# An antibody Fv against a bacterial DUF3024 domain-containing protein

The target was a bacterial DUF3024 domain-containing protein: MAFSEFEQKRYEKIVGSYIETRRPEPRIRDKLDISYRISGQSIEVFEVRPNWRDSSIIHEHPIAKATYVRTKNNWKIYWMRADLKWHGYEPDSTVKTLEQFIGVIDTDEFGCFWG

The starting Fv, numbered sequentially along each chain, was: VH: DVQLQESGPSLVKPSQTLSLTCSVTGDTFRVRTWSWIRKFPGNRLEYMGFVSLFGTTRYNPSLKSRISITRDTSKNQYYLDLNSVTTEDTATYYCANGAFEYWGQGTLVTVSA VL: DIVLTQSPATLSVTPGNSVSLSCRASQSISDELHWYQQKSHESPRLLIKYTSESVSGIPSRFSGSGSGTDFTLSINSVETEDFGMYFCQQNYSYPRTFGGGTKLEIK

Co-folded model of the target and the binder:
Amino acid sequence: MAFSEFEQKRYEKIVGSYIETRRPEPRIRDKLDISYRISGQSIEVFEVRPNWRDSSIIHEHPIAKATYVRTKNNWKIYWMRADLKWHGYEPDSTVKTLEQFIGVIDTDEFGCFWG
Amino acid sequence: DVQLQESGPSLVKPSQTLSLTCSVTGDTFRVRTWSWIRKFPGNRLEYMGFVSLFGTTRYNPSLKSRISITRDTSKNQYYLDLNSVTTEDTATYYCANGAFEYWGQGTLVTVSA
Amino acid sequence: DIVLTQSPATLSVTPGNSVSLSCRASQSISDELHWYQQKSHESPRLLIKYTSESVSGIPSRFSGSGSGTDFTLSINSVETEDFGMYFCQQNYSYPRTFGGGTKLEIK
Repeated sequence: MAFSEFEQKRYEKIVGSYIETRRPEPRIRDKLDISYRISGQSIEVFEVRPNWRDSSIIHEHPIAKATYVRTKNNWKIYWMRADLKWHGYEPDSTVKTLEQFIGVIDTDEFGCFWG
Repeated sequence: DVQLQESGPSLVKPSQTLSLTCSVTGDTFRVRTWSWIRKFPGNRLEYMGFVSLFGTTRYNPSLKSRISITRDTSKNQYYLDLNSVTTEDTATYYCANGAFEYWGQGTLVTVSA
Repeated sequence: DIVLTQSPATLSVTPGNSVSLSCRASQSISDELHWYQQKSHESPRLLIKYTSESVSGIPSRFSGSGSGTDFTLSINSVETEDFGMYFCQQNYSYPRTFGGGTKLEIK
């Protein structure tokens, strides 16, 4: 079940505020930027980079995903591994709130999200 | 590619603060989390803690309140301060990214009177 | 803290032979076990991540296996450049910890 309009506006405010405060300085955004996308019951965070051979080609590199689980009223956290698949963020792959997801990816203690 | 380089004094007296700098060059936007690791005589490695690009820190409980890791993003540098050192803090100190894929060359710090 | 116990402490091998290095965790760490090589006067070098994931630039003779508490680094047909220290490392539980190391030396 997709997010309601109210839910989507709330989540856009939370994640959008975070992304805006953490975006690189404007002078390097044509080399590296970050953004987010809401799709279905998931919120994805990704890096935006130009192709190294052709700067007119822009790549989105998935970083983190939070999927809302309505039956449990919590969020499952995923990260992108080298096999280009989403993996649960072990050992603690769930959090209660979207703000807690933001905290996990901001901390990034093990370099899973940002390196 | 990314290069990390430790710098600082090689000799520190007991009870003083050990202060080291990690300088990052190359594709600096590829390193977003900075960690410190030390290797004691006898080849024991200890993770000390990290600072994220966004300023979040977390330290190994073994170091308690003696450790501080800070950053200056404008210089692509991050810093280790270890207070109240003893001879037990003699080690080779490394900086590395969060994934431990990129390491500095290491710097030996001896704590001696 | 999660303790990683590496065995043997020292492993002597003739170049061309294959070896296996062991790392045992004090509790299950899923697949979150990473392997590093450190030669004399060098920094650690990441060899294998997440038990068995290859790392760019690392020779294919290095491979990893295991799960839970028991992990193995395998080196097929050891070369003279492979001698040095090998460490395992976990991120599963705070703080991150390293094993005590295995020294690989020429027989």

All structures and effects on binding described here were predicted by a model, not measured in a laboratory.

## The target loop around Glu109 and Phe110

The first variant, VL Asn91→Ser, ranked lower than the starting design, which remained the template. In CDR-L3, the asparagine had rested against target Phe110. Serine is also polar but shorter, so it may have fallen short of the ring. The model could not place the variant reliably, leaving its contacts unknown.

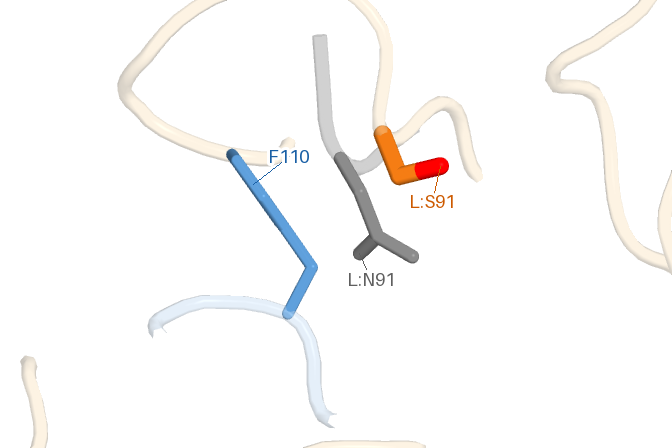
VL Asn91→Ser beside target Phe110, with the old side chain in gray, the new one in orange and target residues in blue. Here and below, any dashes link polar atoms that lie close in one sampled model; the text follows the consensus of the predictions, so the two can differ.

VH Arg58→Tyr was strongly disfavored by the calculation and was dropped. This CDR-H2 arginine had formed a salt bridge with target Glu109. Tyrosine can donate a hydrogen bond but has no positive charge to pair with a carboxylate. No dependable pose emerged, and the result suggested that the charge pair helped to anchor the Fv.

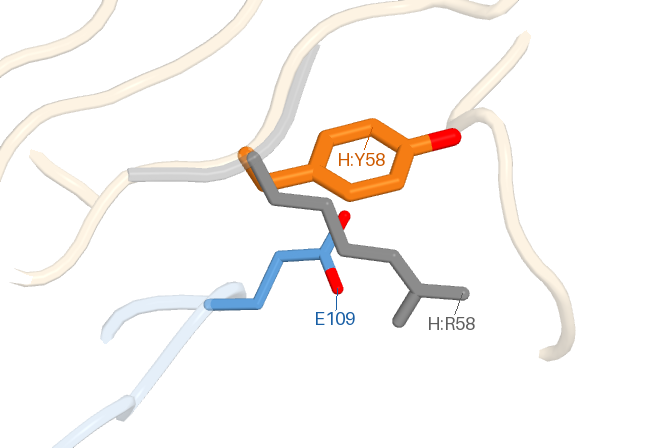
VH Arg58→Tyr near target Glu109, with the variant laid onto the earlier design's pose.

The combination VH Phe50→Asp / VH Ser52→Ala / VL Tyr92→Phe produced a large predicted loss, and the template stayed unchanged. VH Phe50 had lain against target Thr107 and Glu109, VH Ser52 had grazed Asp106 and Thr107, and VL Tyr92 had met Pro91. An aspartate so close to the target's acidic residues was a plausible source of repulsion. However, the other mutations each removed a hydroxyl, and with the pose uncertain, their effects could not be separated.

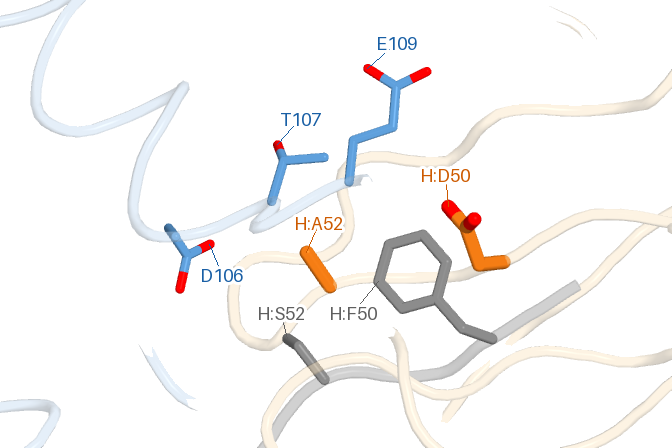
VH Phe50→Asp and VH Ser52→Ala with target Asp106, Thr107 and Glu109.

## CDR-H1 and the surface from Arg22 to the target's C-terminus

VH Arg32→Leu / VH Gly98→Ser underperformed in silico and was not kept. The arginine had leaned on target Trp114, while the CDR-H3 glycine lay just within reach of Glu109, Phe110, Gly111 and Gly115. Leucine removed a positive charge, and serine added a side chain where space may have been tight. Either could have unsettled the complex, for which the model found no convincing arrangement.

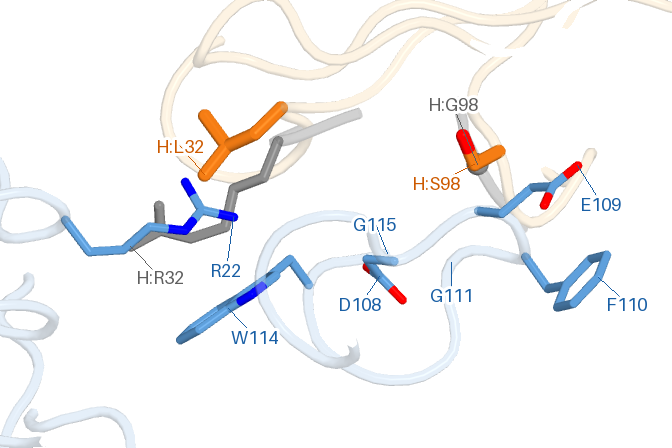
VH Arg32→Leu and VH Gly98→Ser with target residues including Glu109, Phe110, Trp114 and Gly115.

The single mutation VH Arg32→Asp ranked far lower than the template and was also discarded. It replaced the long, positive side chain at target Trp114 with a short, negative one. Target Glu47 and the end of the target chain lay nearby, so this region may have been inhospitable to an acid. That remained an inference, since the variant's position on the target was unresolved.

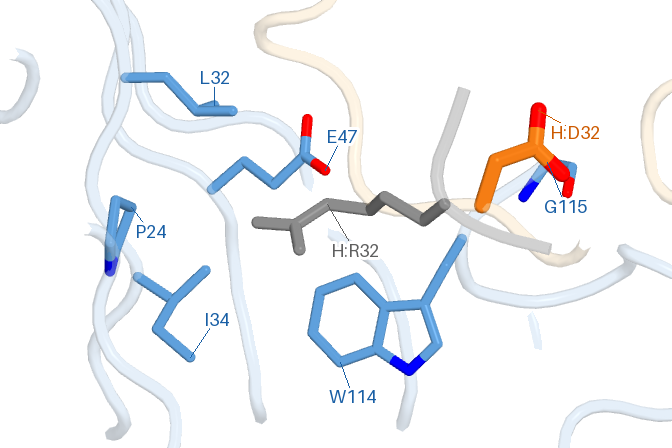
VH Arg32→Asp, laid onto the earlier design's pose, with target residues including Glu47, Trp114 and Gly115.

VH Val31→Leu brought a predicted gain and became the template. The valine had made no consistent contact. Leucine packed against target Arg22, Pro24, Leu32 and Ile34, and its backbone hydrogen-bonded to Arg22. Its extra reach apparently let it fill a largely hydrophobic patch.

The surrounding contacts shifted as well. VH Arg30 left an unfavorable position near target Arg49 and formed hydrogen bonds to the backbone of Thr21 and Arg23. VH Leu53 took over from VH Phe54 in packing on target Arg22, and VH Phe29 lost its contact with target Leu32. The benefit may therefore have come partly from a better seating of the whole loop.

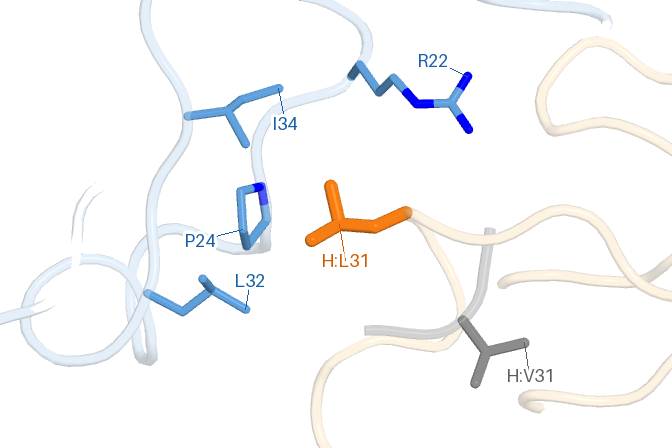
VH Val31→Leu with target Arg22, Pro24, Leu32 and Ile34, the old binder laid onto the new pose.

## The CDR3 loops and the edges of the interface

VH Gly98→Ala / VL Tyr94→Trp / VL Arg96→Tyr was far inferior by the score and was set aside. In the new template, VH Gly98 shared a backbone hydrogen bond with target Gly115, and VL Tyr94 touched Phe110. VL Arg96 both packed on target Phe110 and hydrogen-bonded to the backbone of Glu109 and Phe110. Tyrosine could hardly have reproduced the arginine's bonding, and the other mutations added bulk. No trustworthy pose was available to show which mattered most.

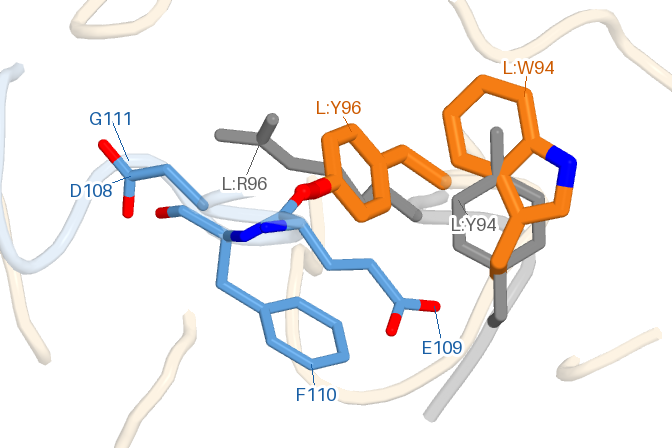
VL Tyr94→Trp and VL Arg96→Tyr with target Asp108, Glu109, Phe110 and Gly111.

VL Glu53→Asn left the ranking essentially unchanged, so the glutamate stayed. Its salt bridge from CDR-L2 to target Arg81 gave way to packing of the asparagine and VL Lys49 on Ala82. VL Arg96 also lost its hydrogen bond to the target's Glu109 backbone. This salt bridge seemed replaceable, perhaps because VL Asp31 also paired with target Arg81.

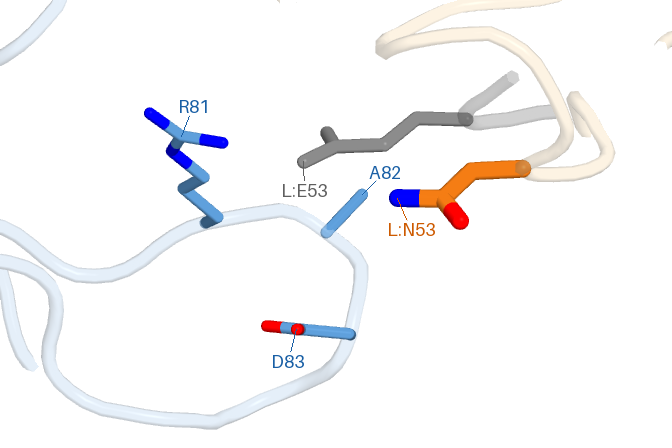
VL Glu53→Asn with target Arg81, Ala82 and Asp83.

VH Asp27→Thr was favored by the calculation and was carried forward. The CDR-H1 aspartate had touched target Ile28, whereas the threonine had no persistent contact, so the contacts did not explain the result. Removing a charge beside a hydrophobic residue may have helped, as may a change in the loop's preferred shape.

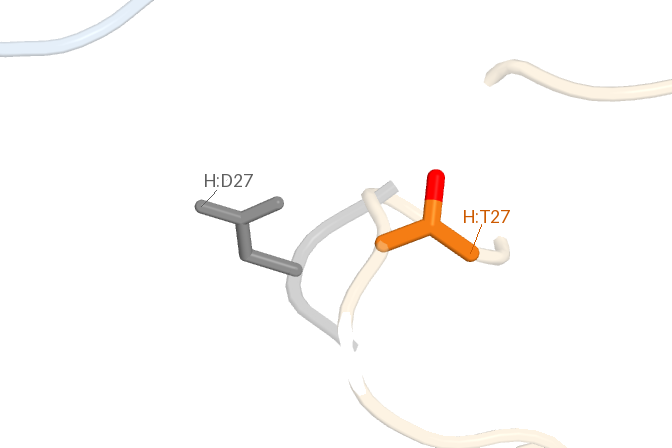
VH Asp27→Thr, with the old binder laid onto the new pose and no target residue close enough to be drawn.

With VL Tyr94→Ser / VL Arg96→Ala came a large predicted loss, and neither mutation entered the template. Both original side chains had packed on target Phe110, and the arginine had also bonded to the backbone of Glu109 and Phe110. Shortening them together probably left this loop poorly supported, although the modelled complex was too uncertain to confirm it.

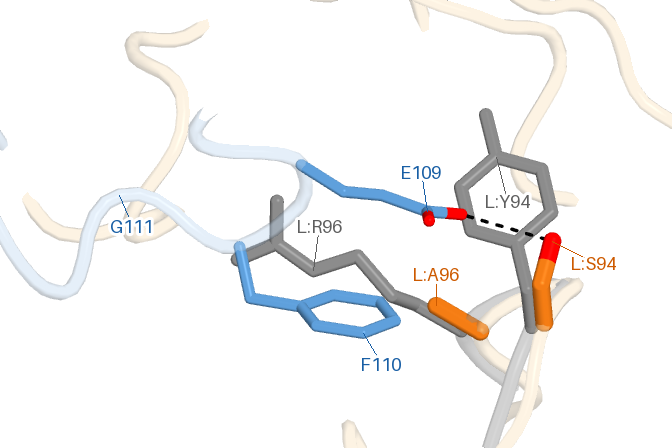
VL Tyr94→Ser and VL Arg96→Ala with target Glu109, Phe110 and Gly111.

## CDR-H2 and neighboring loops on the target's helices

VH Phe54→Leu / VL Tyr94→Ser outperformed the template in silico and replaced it. VH Phe54 had packed on target Tyr18, Thr21 and Asp106. The smaller leucine gave up Thr21, kept the others and formed a hydrogen bond to Asp106 through its own backbone. At VL position 94, packing on target Phe110 was exchanged for a hydrogen bond from serine to Glu109.

Nearby, VH Arg58 gained contact with target Thr107, and VL Asn91 replaced VL Arg96 as a hydrogen-bond partner of the Phe110 backbone. Smaller side chains may have allowed a closer fit, but neither mutation could be credited alone. Because VL Ser94 was tolerated here, the preceding variant's loss pointed toward the removal of VL Arg96.

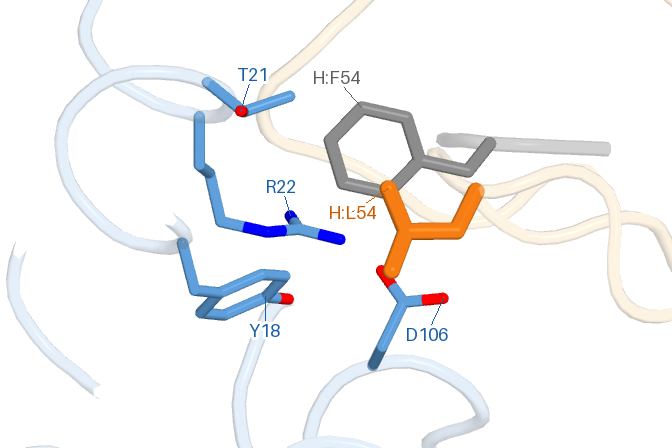
VH Phe54→Leu with target Tyr18, Thr21, Arg22 and Asp106.

VH Leu53→Ile was inferior by the score, and leucine was retained. Leucine had spanned target Thr21 and Arg22, but isoleucine reached only Arg22. The two have the same size and similar hydrophobicity, so shape was the likely cause: isoleucine branches closer to the backbone.

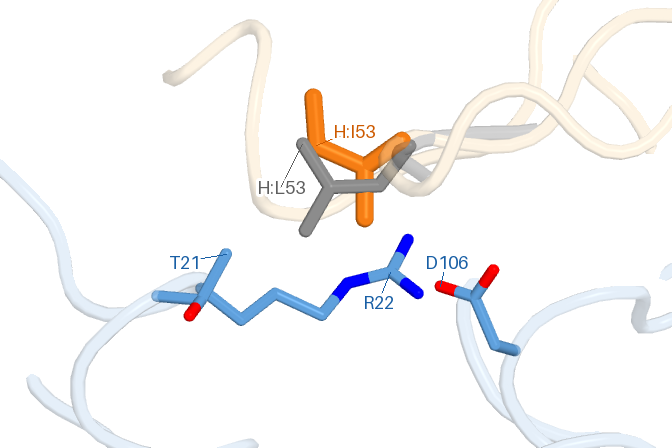
VH Leu53→Ile with target Thr21, Arg22 and Asp106.

The calculation disfavored VH Arg30→Gln / VL Glu32→Ile, which was not adopted. Glutamine kept the hydrogen bond to the target's Arg23 backbone and bonded to Arg22 through its own backbone, but lost the arginine's bond to Thr21. In CDR-L1, where the glutamate had had no stable partner, isoleucine only brushed target Glu90. VL Asn91 also lost its hydrogen bond to the target's Phe110 backbone. The lost bonds offered a plausible explanation without singling out either mutation.

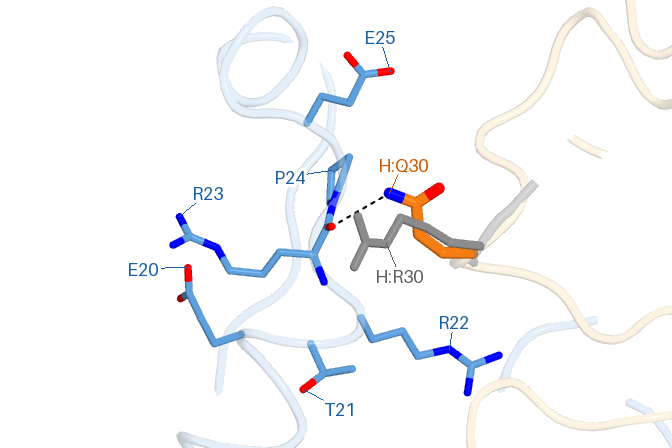
VH Arg30→Gln with target residues including Thr21, Arg22, Arg23 and Pro24.

VH Leu53→Val ranked lower, leaving the template as it was. Like isoleucine, valine held target Arg22 but missed Thr21. VH Leu54 picked up the Thr21 contact while losing its backbone hydrogen bond to target Asp106. Both β-branched replacements thus suggested that this position needed bulk farther from the backbone, as leucine provided.

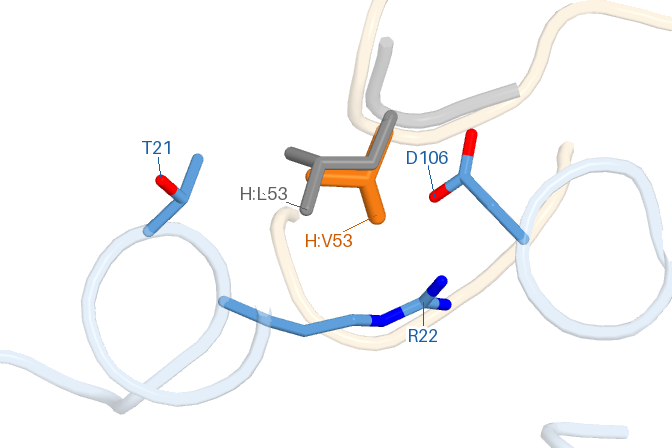
VH Leu53→Val with target Thr21, Arg22 and Asp106.

VH Arg32→Lys / VH Phe50→Leu / VL Glu32→Met was superior by the score and became the template. By this stage VH Arg32 made only glancing contact with target Arg22, Trp114 and Gly115. Lysine kept the positive charge and hydrogen-bonded to the Trp114 backbone. VH Leu50 preserved the phenylalanine's packing on target Glu109, though not on Thr107, and VL Met32 reached target Trp79, which the glutamate had not engaged.

VH Thr33 also gained a hydrogen bond to the target's Asp106 backbone, while VH Thr56 lost contact with Thr107. Methionine's flexible, nonpolar side chain is well suited to an indole ring, but the predicted gain belonged to the three mutations together.

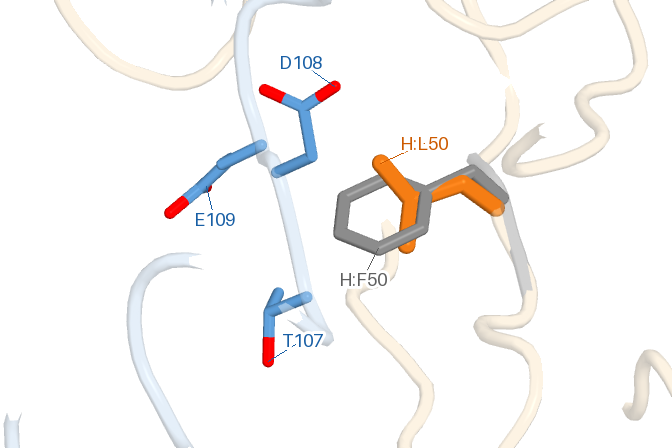
VH Phe50→Leu with target Thr107, Asp108 and Glu109.

## The interface as a whole

That last template was the best design overall. It ranked far higher than the start, and its interface was predicted with confidence. It carried VH Asp27→Thr / Val31→Leu / Arg32→Lys / Phe50→Leu / Phe54→Leu and VL Glu32→Met / Tyr94→Ser.

Its sequence was: VH: DVQLQESGPSLVKPSQTLSLTCSVTGTTFRLKTWSWIRKFPGNRLEYMGLVSLLGTTRYNPSLKSRISITRDTSKNQYYLDLNSVTTEDTATYYCANGAFEYWGQGTLVTVSA VL: DIVLTQSPATLSVTPGNSVSLSCRASQSISDMLHWYQQKSHESPRLLIKYTSESVSGIPSRFSGSGSGTDFTLSINSVETEDFGMYFCQQNYSSPRTFGGGTKLEIK

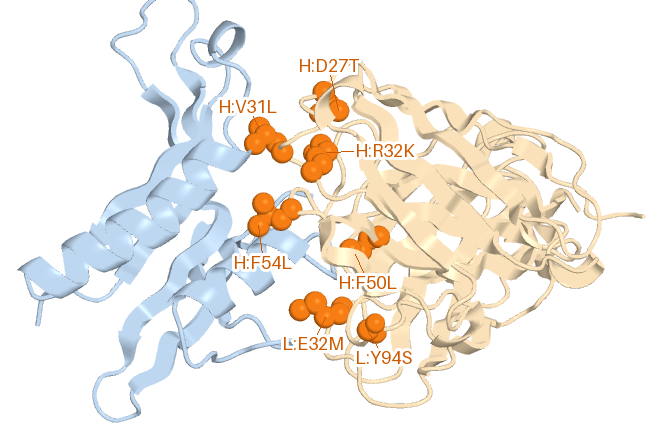
The whole final complex, with the target in pale blue, the binder in pale orange and side chains that differ from the start as orange spheres.

On the target's Tyr18–Ile34 side, the predictions favored leucine at VH 31 to fill the patch around Pro24, Leu32 and Ile34, and at VH 53 to span Thr21 and Arg22. The best design added VH Leu54 against target Tyr18 and Asp106, with VH Arg30 bonding to the backbone of Thr21 and Arg23. Threonine was preferred to aspartate at VH 27.

Along the target's acidic Asp106–Gly115 stretch, the predictions favored positive charges and hydrogen-bond donors: VH Arg58 at Glu109, VL Asn91 and VL Arg96 at Phe110 and the adjoining backbone, and, within combinations, VL Ser94 at Glu109 and VH Lys32 at Trp114. Target Trp79 accepted VL Tyr50 and VL Met32, while Arg81 paired with VL Asp31 and the more dispensable VL Glu53.

The clearest changes to avoid, by these predictions, were an acid at VH 32, loss of the charge at VH 58, serine at VL 91 and β-branching at VH 53. Replacing VL Arg96, enlarging VH Gly98 or putting an acid at VH 50 also appeared unfavorable, though each was tested only alongside other mutations.